# A minibinder against a Synechococcus response regulator

A phenylalanine sat on one helix of the target site, beside a second helix bearing an arginine, several small or aliphatic side chains and two glutamates. The target was a two-component response regulator from an unclassified Synechococcus, possibly a single domain of it.

Target sequence: MLSCDSIQSTKAALMSANPILIVDDDPRIRSALQVELDELGISSCFFDNAFDLIDYASANPSAGIFVDLLLPQMNGIDCVKRLRLLGYKGCVFVCTSLCDGDIKKQALDAGATDYFVKSDLFNDLEKIVSSCFVSA

Starting binder: SEAQIKAVFKVAKQIFMLLVEIEDAGYATPAQEREARRLFRELDRRTNAVRREMSGSQINHLAKLLQLIRPLQ

This is the structural model for those sequences.
Amino acid sequence: MLSCDSIQSTKAALMSANPILIVDDDPRIRSALQVELDELGISSCFFDNAFDLIDYASANPSAGIFVDLLLPQMNGIDCVKRLRLLGYKGCVFVCTSLCDGDIKKQALDAGATDYFVKSDLFNDLEKIVSSCFVSA
Amino acid sequence: SEAQIKAVFKVAKQIFMLLVEIEDAGYATPAQEREARRLFRELDRRTNAVRREMSGSQINHLAKLLQLIRPLQ
């Protein structure tokens, strides 16, 4: 009985941990990430704009943040700058459909932990998200 | 095998991202059309190869991904 509880404790711990926050204005991307994060047992909160994300992150604990580069009104790099200016210490990843060395440099200079192409994010989601829980 | 099952999910995710790109552009290039057909054939072959060894949870997970793909076609 105790060993059965310990086998499932990792998934339960991930579900009770501070959530991963995701901002992407594309509902298709949000739906796909929701399916994958639910399958991994990872708690998550989704936002369709940077302002709501920043408000939440300023008021609530979180394990890490994934920011789409192309957002309406406030782009993802400016979102990272605002989060760091407000004192957010967690992992912040910028995600985009396109690979561009200049954009990657700008994201890292703004304070992003790393930069991913979205297809790579989907392929490596568990590994990437697990790094957030080690930091938190 | 688990590697073969993982390949099914990888192909499904590749189809999803390709169809998102096509929908964003409003059209598919001939190269994208060929790649989509190749990936759907690959998904069918790989799924059939592992169907009997997939768990109910894995089948449900694949079904959720396929539901996301259907509207993009």

The 73-residue binder met this surface with its first and third helices. Every structure and effect described here was computed, and none was measured. Each mutant was made from, and compared with, the best design at that point, called the template.

## Lys13Trp

The binder's Lys13 formed a salt bridge with target Glu36 and lay against target Phe122. The predicted verdict on binding was a large improvement, and this mutant became the template. Tryptophan covered target Ala32, Glu36 and Phe122, and its broad ring probably buried enough surface to outweigh the lost charge pair. Elsewhere, binder Lys6, Lys10 and Lys64 gained contacts, while Leu65 lost one.

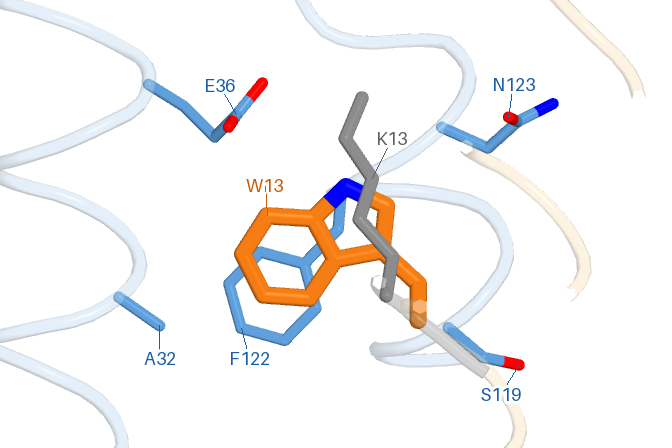
Lys13Trp beside target Ala32, Glu36 and Phe122, with the old side chain gray, the new one orange and target residues blue. The close-ups each come from a single predicted structure, whose polar contacts are dashed; the text follows the consensus of the predictions, so the two can differ.

## Trp13Val/Met17Ser

Trp13 spanned target Ala32, Glu36 and Phe122, while Met17 rested on target Ile29, Lys118, Ser119 and Phe122. Replacing both was expected to weaken binding greatly. Valine missed Ala32 and serine kept only Ser119, so the smaller pair probably left this largely nonpolar patch underfilled.

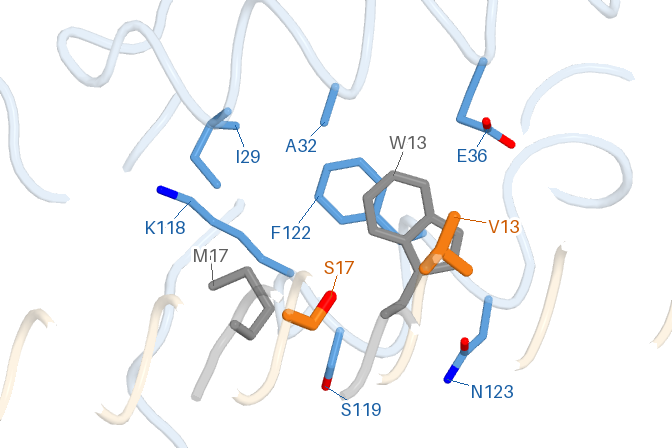
Trp13Val/Met17Ser near target Ile29, Ala32, Ser119 and Phe122.

## Lys10Ile/Trp13Tyr

Lys10 touched target Asn123, one helical turn from Trp13 and its contacts. In modelled binding, this mutant was severely impaired. Isoleucine still met Asn123, and tyrosine hydrogen-bonded to target Glu36 but fell short of Ala32. The narrower ring may have been responsible, though neither mutation was tried alone.

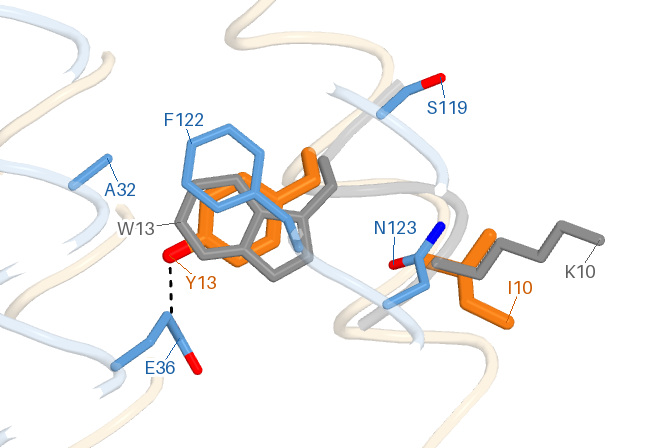
Lys10Ile/Trp13Tyr with target Ala32, Glu36, Phe122 and Asn123.

## Lys6Ala/Phe9Val/Leu72Tyr

Lys6 paired with target Asp124, while Phe9 and Leu72 only grazed target Asn123 and Arg28, respectively. The computed verdict was much worse binding. The model could not place the mutant reliably, and the few original contacts did little to explain so large a loss.

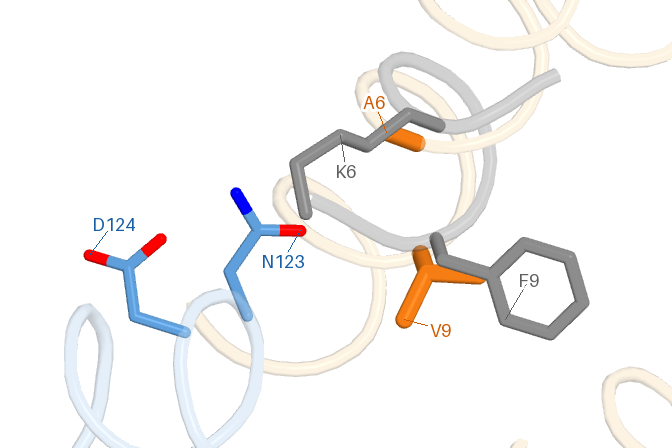
Lys6Ala and Phe9Val near target Asn123 and Asp124.

## Lys10Arg/Asp24Asn/His61Gln

Lys10 met target Asn123, Asp24 formed a salt bridge with target Arg28 near the like-charged Asp26, and His61 hydrogen-bonded to target Glu36. These mutations were expected to weaken binding sharply. No dependable binding position emerged. Neutralizing Asp24 or replacing His61 may have removed a polar anchor.

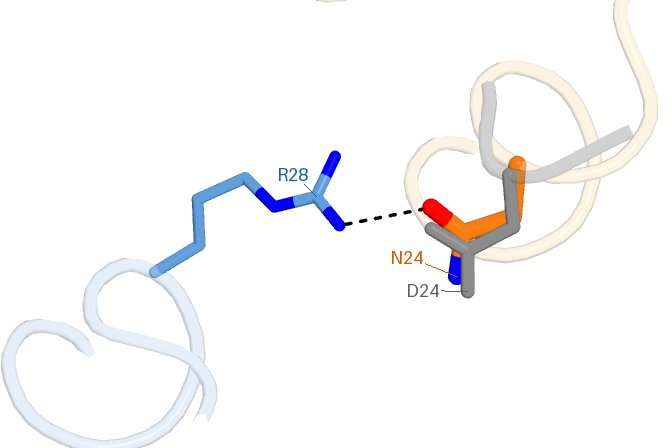
Asp24Asn beside target Arg28.

## Lys6Phe/Phe9Trp/Ser57Ala

Lys6 bridged to target Asp124, Phe9 brushed target Asn123, and Ser57 had no lasting target contact. Predicted binding was badly impaired. The new rings at 6 and 9 only skimmed target Asn123 and Glu36, and Ala57 stayed clear. The added bulk apparently found little to bury at this edge.

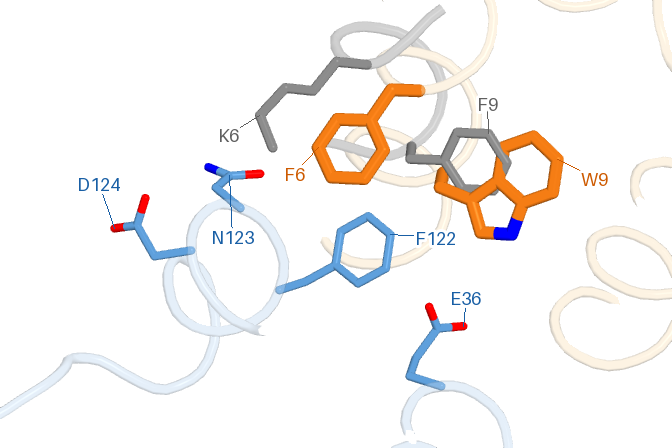
Lys6Phe and Phe9Trp near target Glu36, Asn123 and Asp124.

## Val20Ile/Leu68Val

Val20 leaned on target Arg28, and Leu68 covered target Ser31, Ala32 and Val35. The modelled verdict was worse binding. Isoleucine added target Ile29, but Val68 retained only Ala32, suggesting that the shorter reach at 68 cost more than position 20 gained.

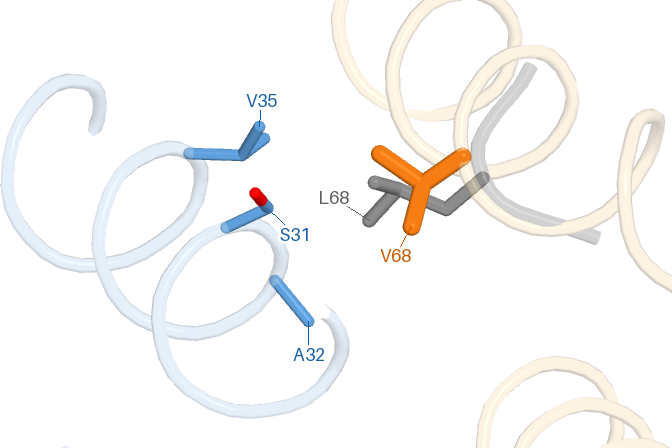
Leu68Val opposite target Ser31, Ala32 and Val35.

## Glu2Asn/Met17Phe/Val20Met

Glu2 made no steady contact, Met17 lay among target Ile29, Lys118, Ser119 and Phe122, and Val20 touched target Arg28. The combination was expected to improve binding and became the template. Phe17 kept all of methionine's partners, Met20 added Ile29, and Asn2 remained off the interface. Fuller nonpolar packing was a plausible cause, although no single mutation could be credited. The gain came despite binder Lys6, Lys10 and Phe16 losing target Asp124, Asn123 and Phe122, respectively.

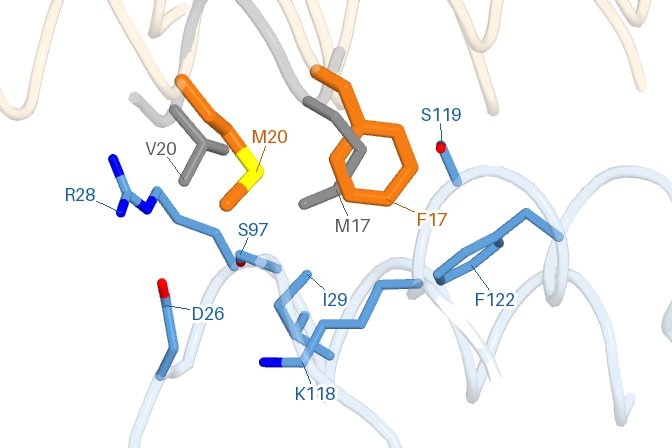
Met17Phe and Val20Met among target Arg28, Ile29, Lys118, Ser119 and Phe122.

## Glu23Gln/Leu68Lys

Glu23 formed a salt bridge with target Arg28, and Leu68 sat on target Ser31, Ala32 and Val35. By prediction, this mutant's binding was impaired. Gln23 hydrogen-bonded to Arg28, while Lys68 bonded to Ser31 and left Ala32 and Val35. A charged side chain was probably a poor match for those two hydrophobic residues.

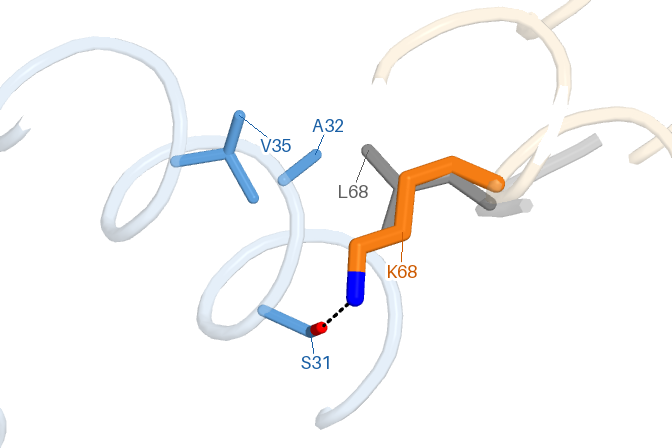
Leu68Lys near target Ser31, Ala32 and Val35.

## His61Phe/Lys64Asn/Leu68Ala

On the third helix, His61 contacted target Glu36 and Glu39, Lys64 met target Val35 and Glu39, and Leu68 covered target Ser31, Ala32 and Val35. The predicted verdict was a steep drop in binding. The mutant's placement was uncertain, plausibly because this helix's main contacts had all been altered at once.

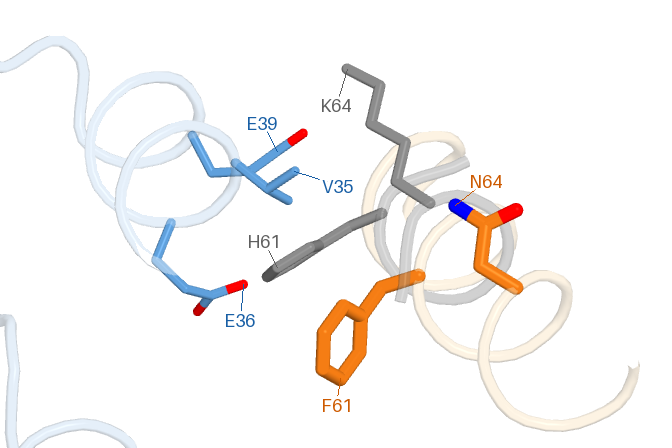
His61Phe and Lys64Asn laid onto the earlier design's pose, with target Val35, Glu36 and Glu39.

## Glu23Met/Lys64Phe

Glu23 paired with target Arg28, while Lys64 paired with target Glu39 and lay along Val35. These mutations were expected to weaken binding considerably. The model found no trustworthy arrangement, perhaps because both charged target residues now faced side chains unable to offer good hydrogen bonds.

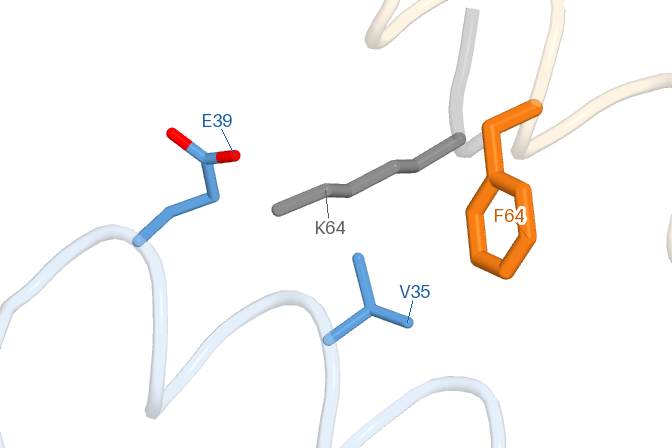
Lys64Phe with target Val35 and Glu39.

## Phe17Met/Asp24Trp

Phe17 occupied the patch around target Ile29 and Phe122, and Asp24 bridged to target Arg28. Computed binding was heavily impaired, and the binder had no well-defined position. Methionine had worked at 17 in earlier templates, so suspicion fell mainly on exchanging a small acid for bulky tryptophan.

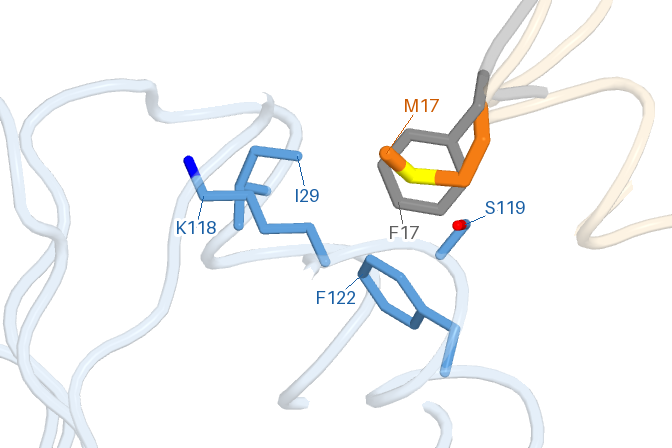
Phe17Met with target Ile29, Lys118, Ser119 and Phe122.

## Trp13Lys/Phe17Thr

Trp13 and Phe17 both pressed on target Phe122, with target Ala32 and Ile29 among their other partners. The modelled verdict was far weaker binding. Lysine regained its salt bridge to target Glu36 and hydrogen-bonded to the Phe122 backbone, but threonine hardly reached the target. The polar bonds apparently could not replace two rings.

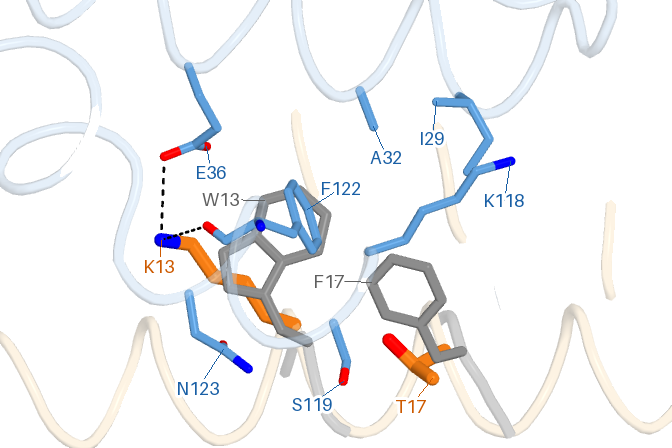
Trp13Lys/Phe17Thr near target Ile29, Ala32, Glu36 and Phe122.

## Glu23Gln/Leu65Ile

Glu23 paired with target Arg28, whereas Leu65 had no persistent target contact. This pair was expected to improve binding and became the template. Gln23 hydrogen-bonded to Arg28, and Ile65 lightly touched target Val35 and Glu36. These small shifts did not clearly explain the gain, but they pointed to Leu68Lys as the liability in the earlier Gln23 mutant.

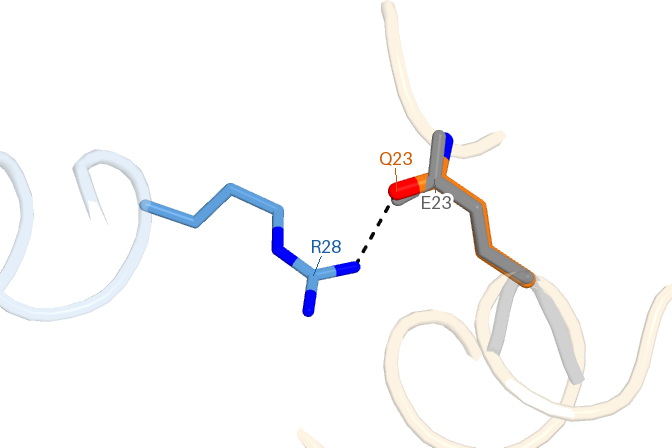
Glu23Gln beside target Arg28.

## Met20Ile

Met20 lay against target Arg28 and Ile29. In predicted binding, the mutant was essentially unchanged, so methionine stayed. Isoleucine kept only Arg28, suggesting that the Ile29 contact from this position mattered little.

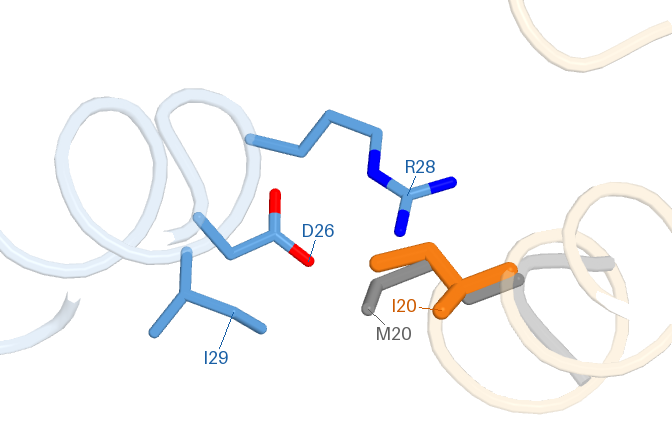
Met20Ile near target Asp26, Arg28 and Ile29.

## Leu72Met

Leu72 made only glancing contact with target Arg28. The computed verdict was roughly steady binding, and the template kept leucine. Methionine was just as marginal, as suited a position at the rim.

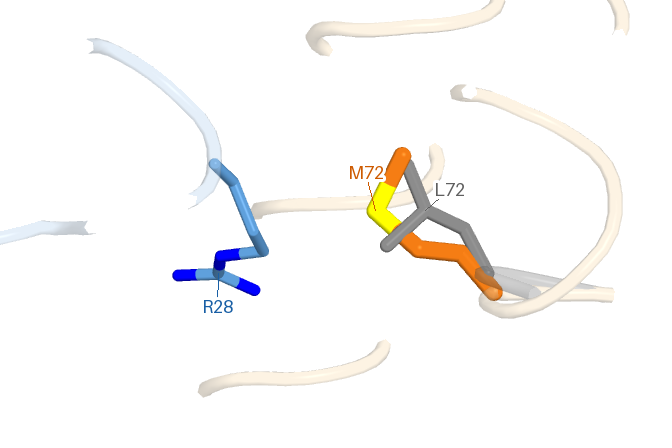
Leu72Met near target Arg28.

## Leu68Ala

Leu68 covered target Ser31, Ala32 and Val35. This mutation alone was expected to weaken binding greatly. Alanine still touched Ser31 and Ala32 but could not reach Val35. Valine and lysine had also lost that contact, so leucine's nonpolar reach was probably what mattered.

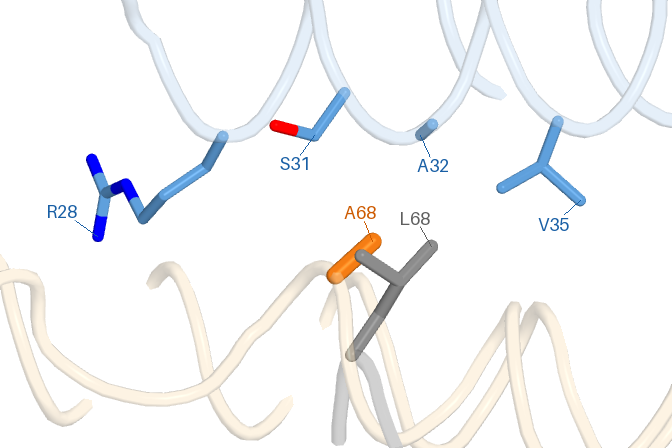
Leu68Ala with target Arg28, Ser31, Ala32 and Val35.

## Phe17Ser/Asp24Ser/His61Trp

Phe17 filled the patch beside target Phe122, Asp24 paired with target Arg28, and His61 bonded to target Glu36. The mutant's modelled binding was severely impaired. It could not be positioned with confidence, and lost packing, lost charge or crowding at 61 could each have contributed.

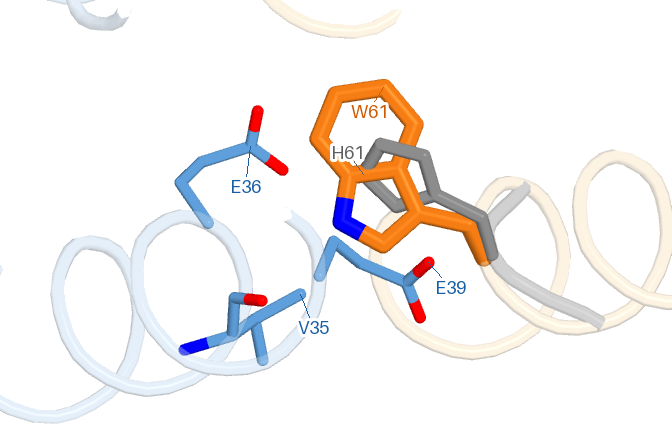
His61Trp laid onto the earlier design's pose, with target Val35, Glu36 and Glu39.

## Lys64Gln

Lys64 lay along target Val35 and formed a salt bridge with target Glu39. The predicted verdict was about the same binding, so lysine was retained. Glutamine preserved the Val35 contact without the salt bridge, implying that the charge was dispensable.

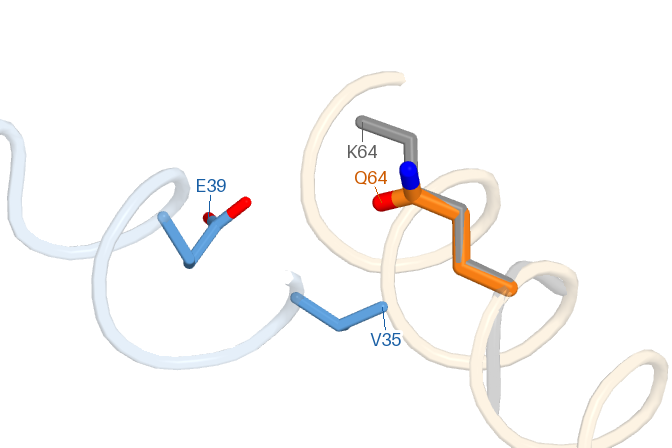
Lys64Gln beside target Val35 and Glu39.

## The best design and what the target wanted

The best design carried Glu2Asn/Lys13Trp/Met17Phe/Val20Met/Glu23Gln/Leu65Ile. It had a confidently modelled interface and was predicted to bind far better than the starting binder.

Final binder: SNAQIKAVFKVAWQIFFLLMEIQDAGYATPAQEREARRLFRELDRRTNAVRREMSGSQINHLAKILQLIRPLQ

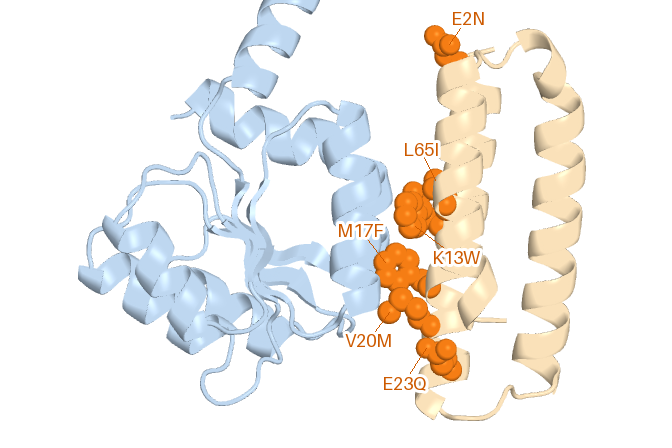
The final complex, with the target pale blue, the binder pale orange and side chains that differ from the start as orange spheres.

The predictions favored a hydrophobic center, with single mutations giving the clearest support for binder Trp13, over target Ala32 and Phe122, and binder Leu68, reaching target Val35. Binder position 17 suited a large nonpolar residue, phenylalanine in the best design, against target Ile29 and Phe122. Binder Phe16, never mutated, covered target Arg28 and Ala32, and position 20 accepted methionine or isoleucine.

Around that center, the predictions favored polar partners for the target's charges: binder Gln23 and Asp24 for Arg28, His61 for Glu36, and lysine or glutamine at 64 near Val35 and Glu39. Asp24 and His61 were only replaced alongside other mutations, so their individual importance remained uncertain. The changes to avoid were shrinking binder positions 13, 17 or 68, putting a charge at 13 or 68, and, more tentatively, swapping the polar rim for bulky hydrophobic residues.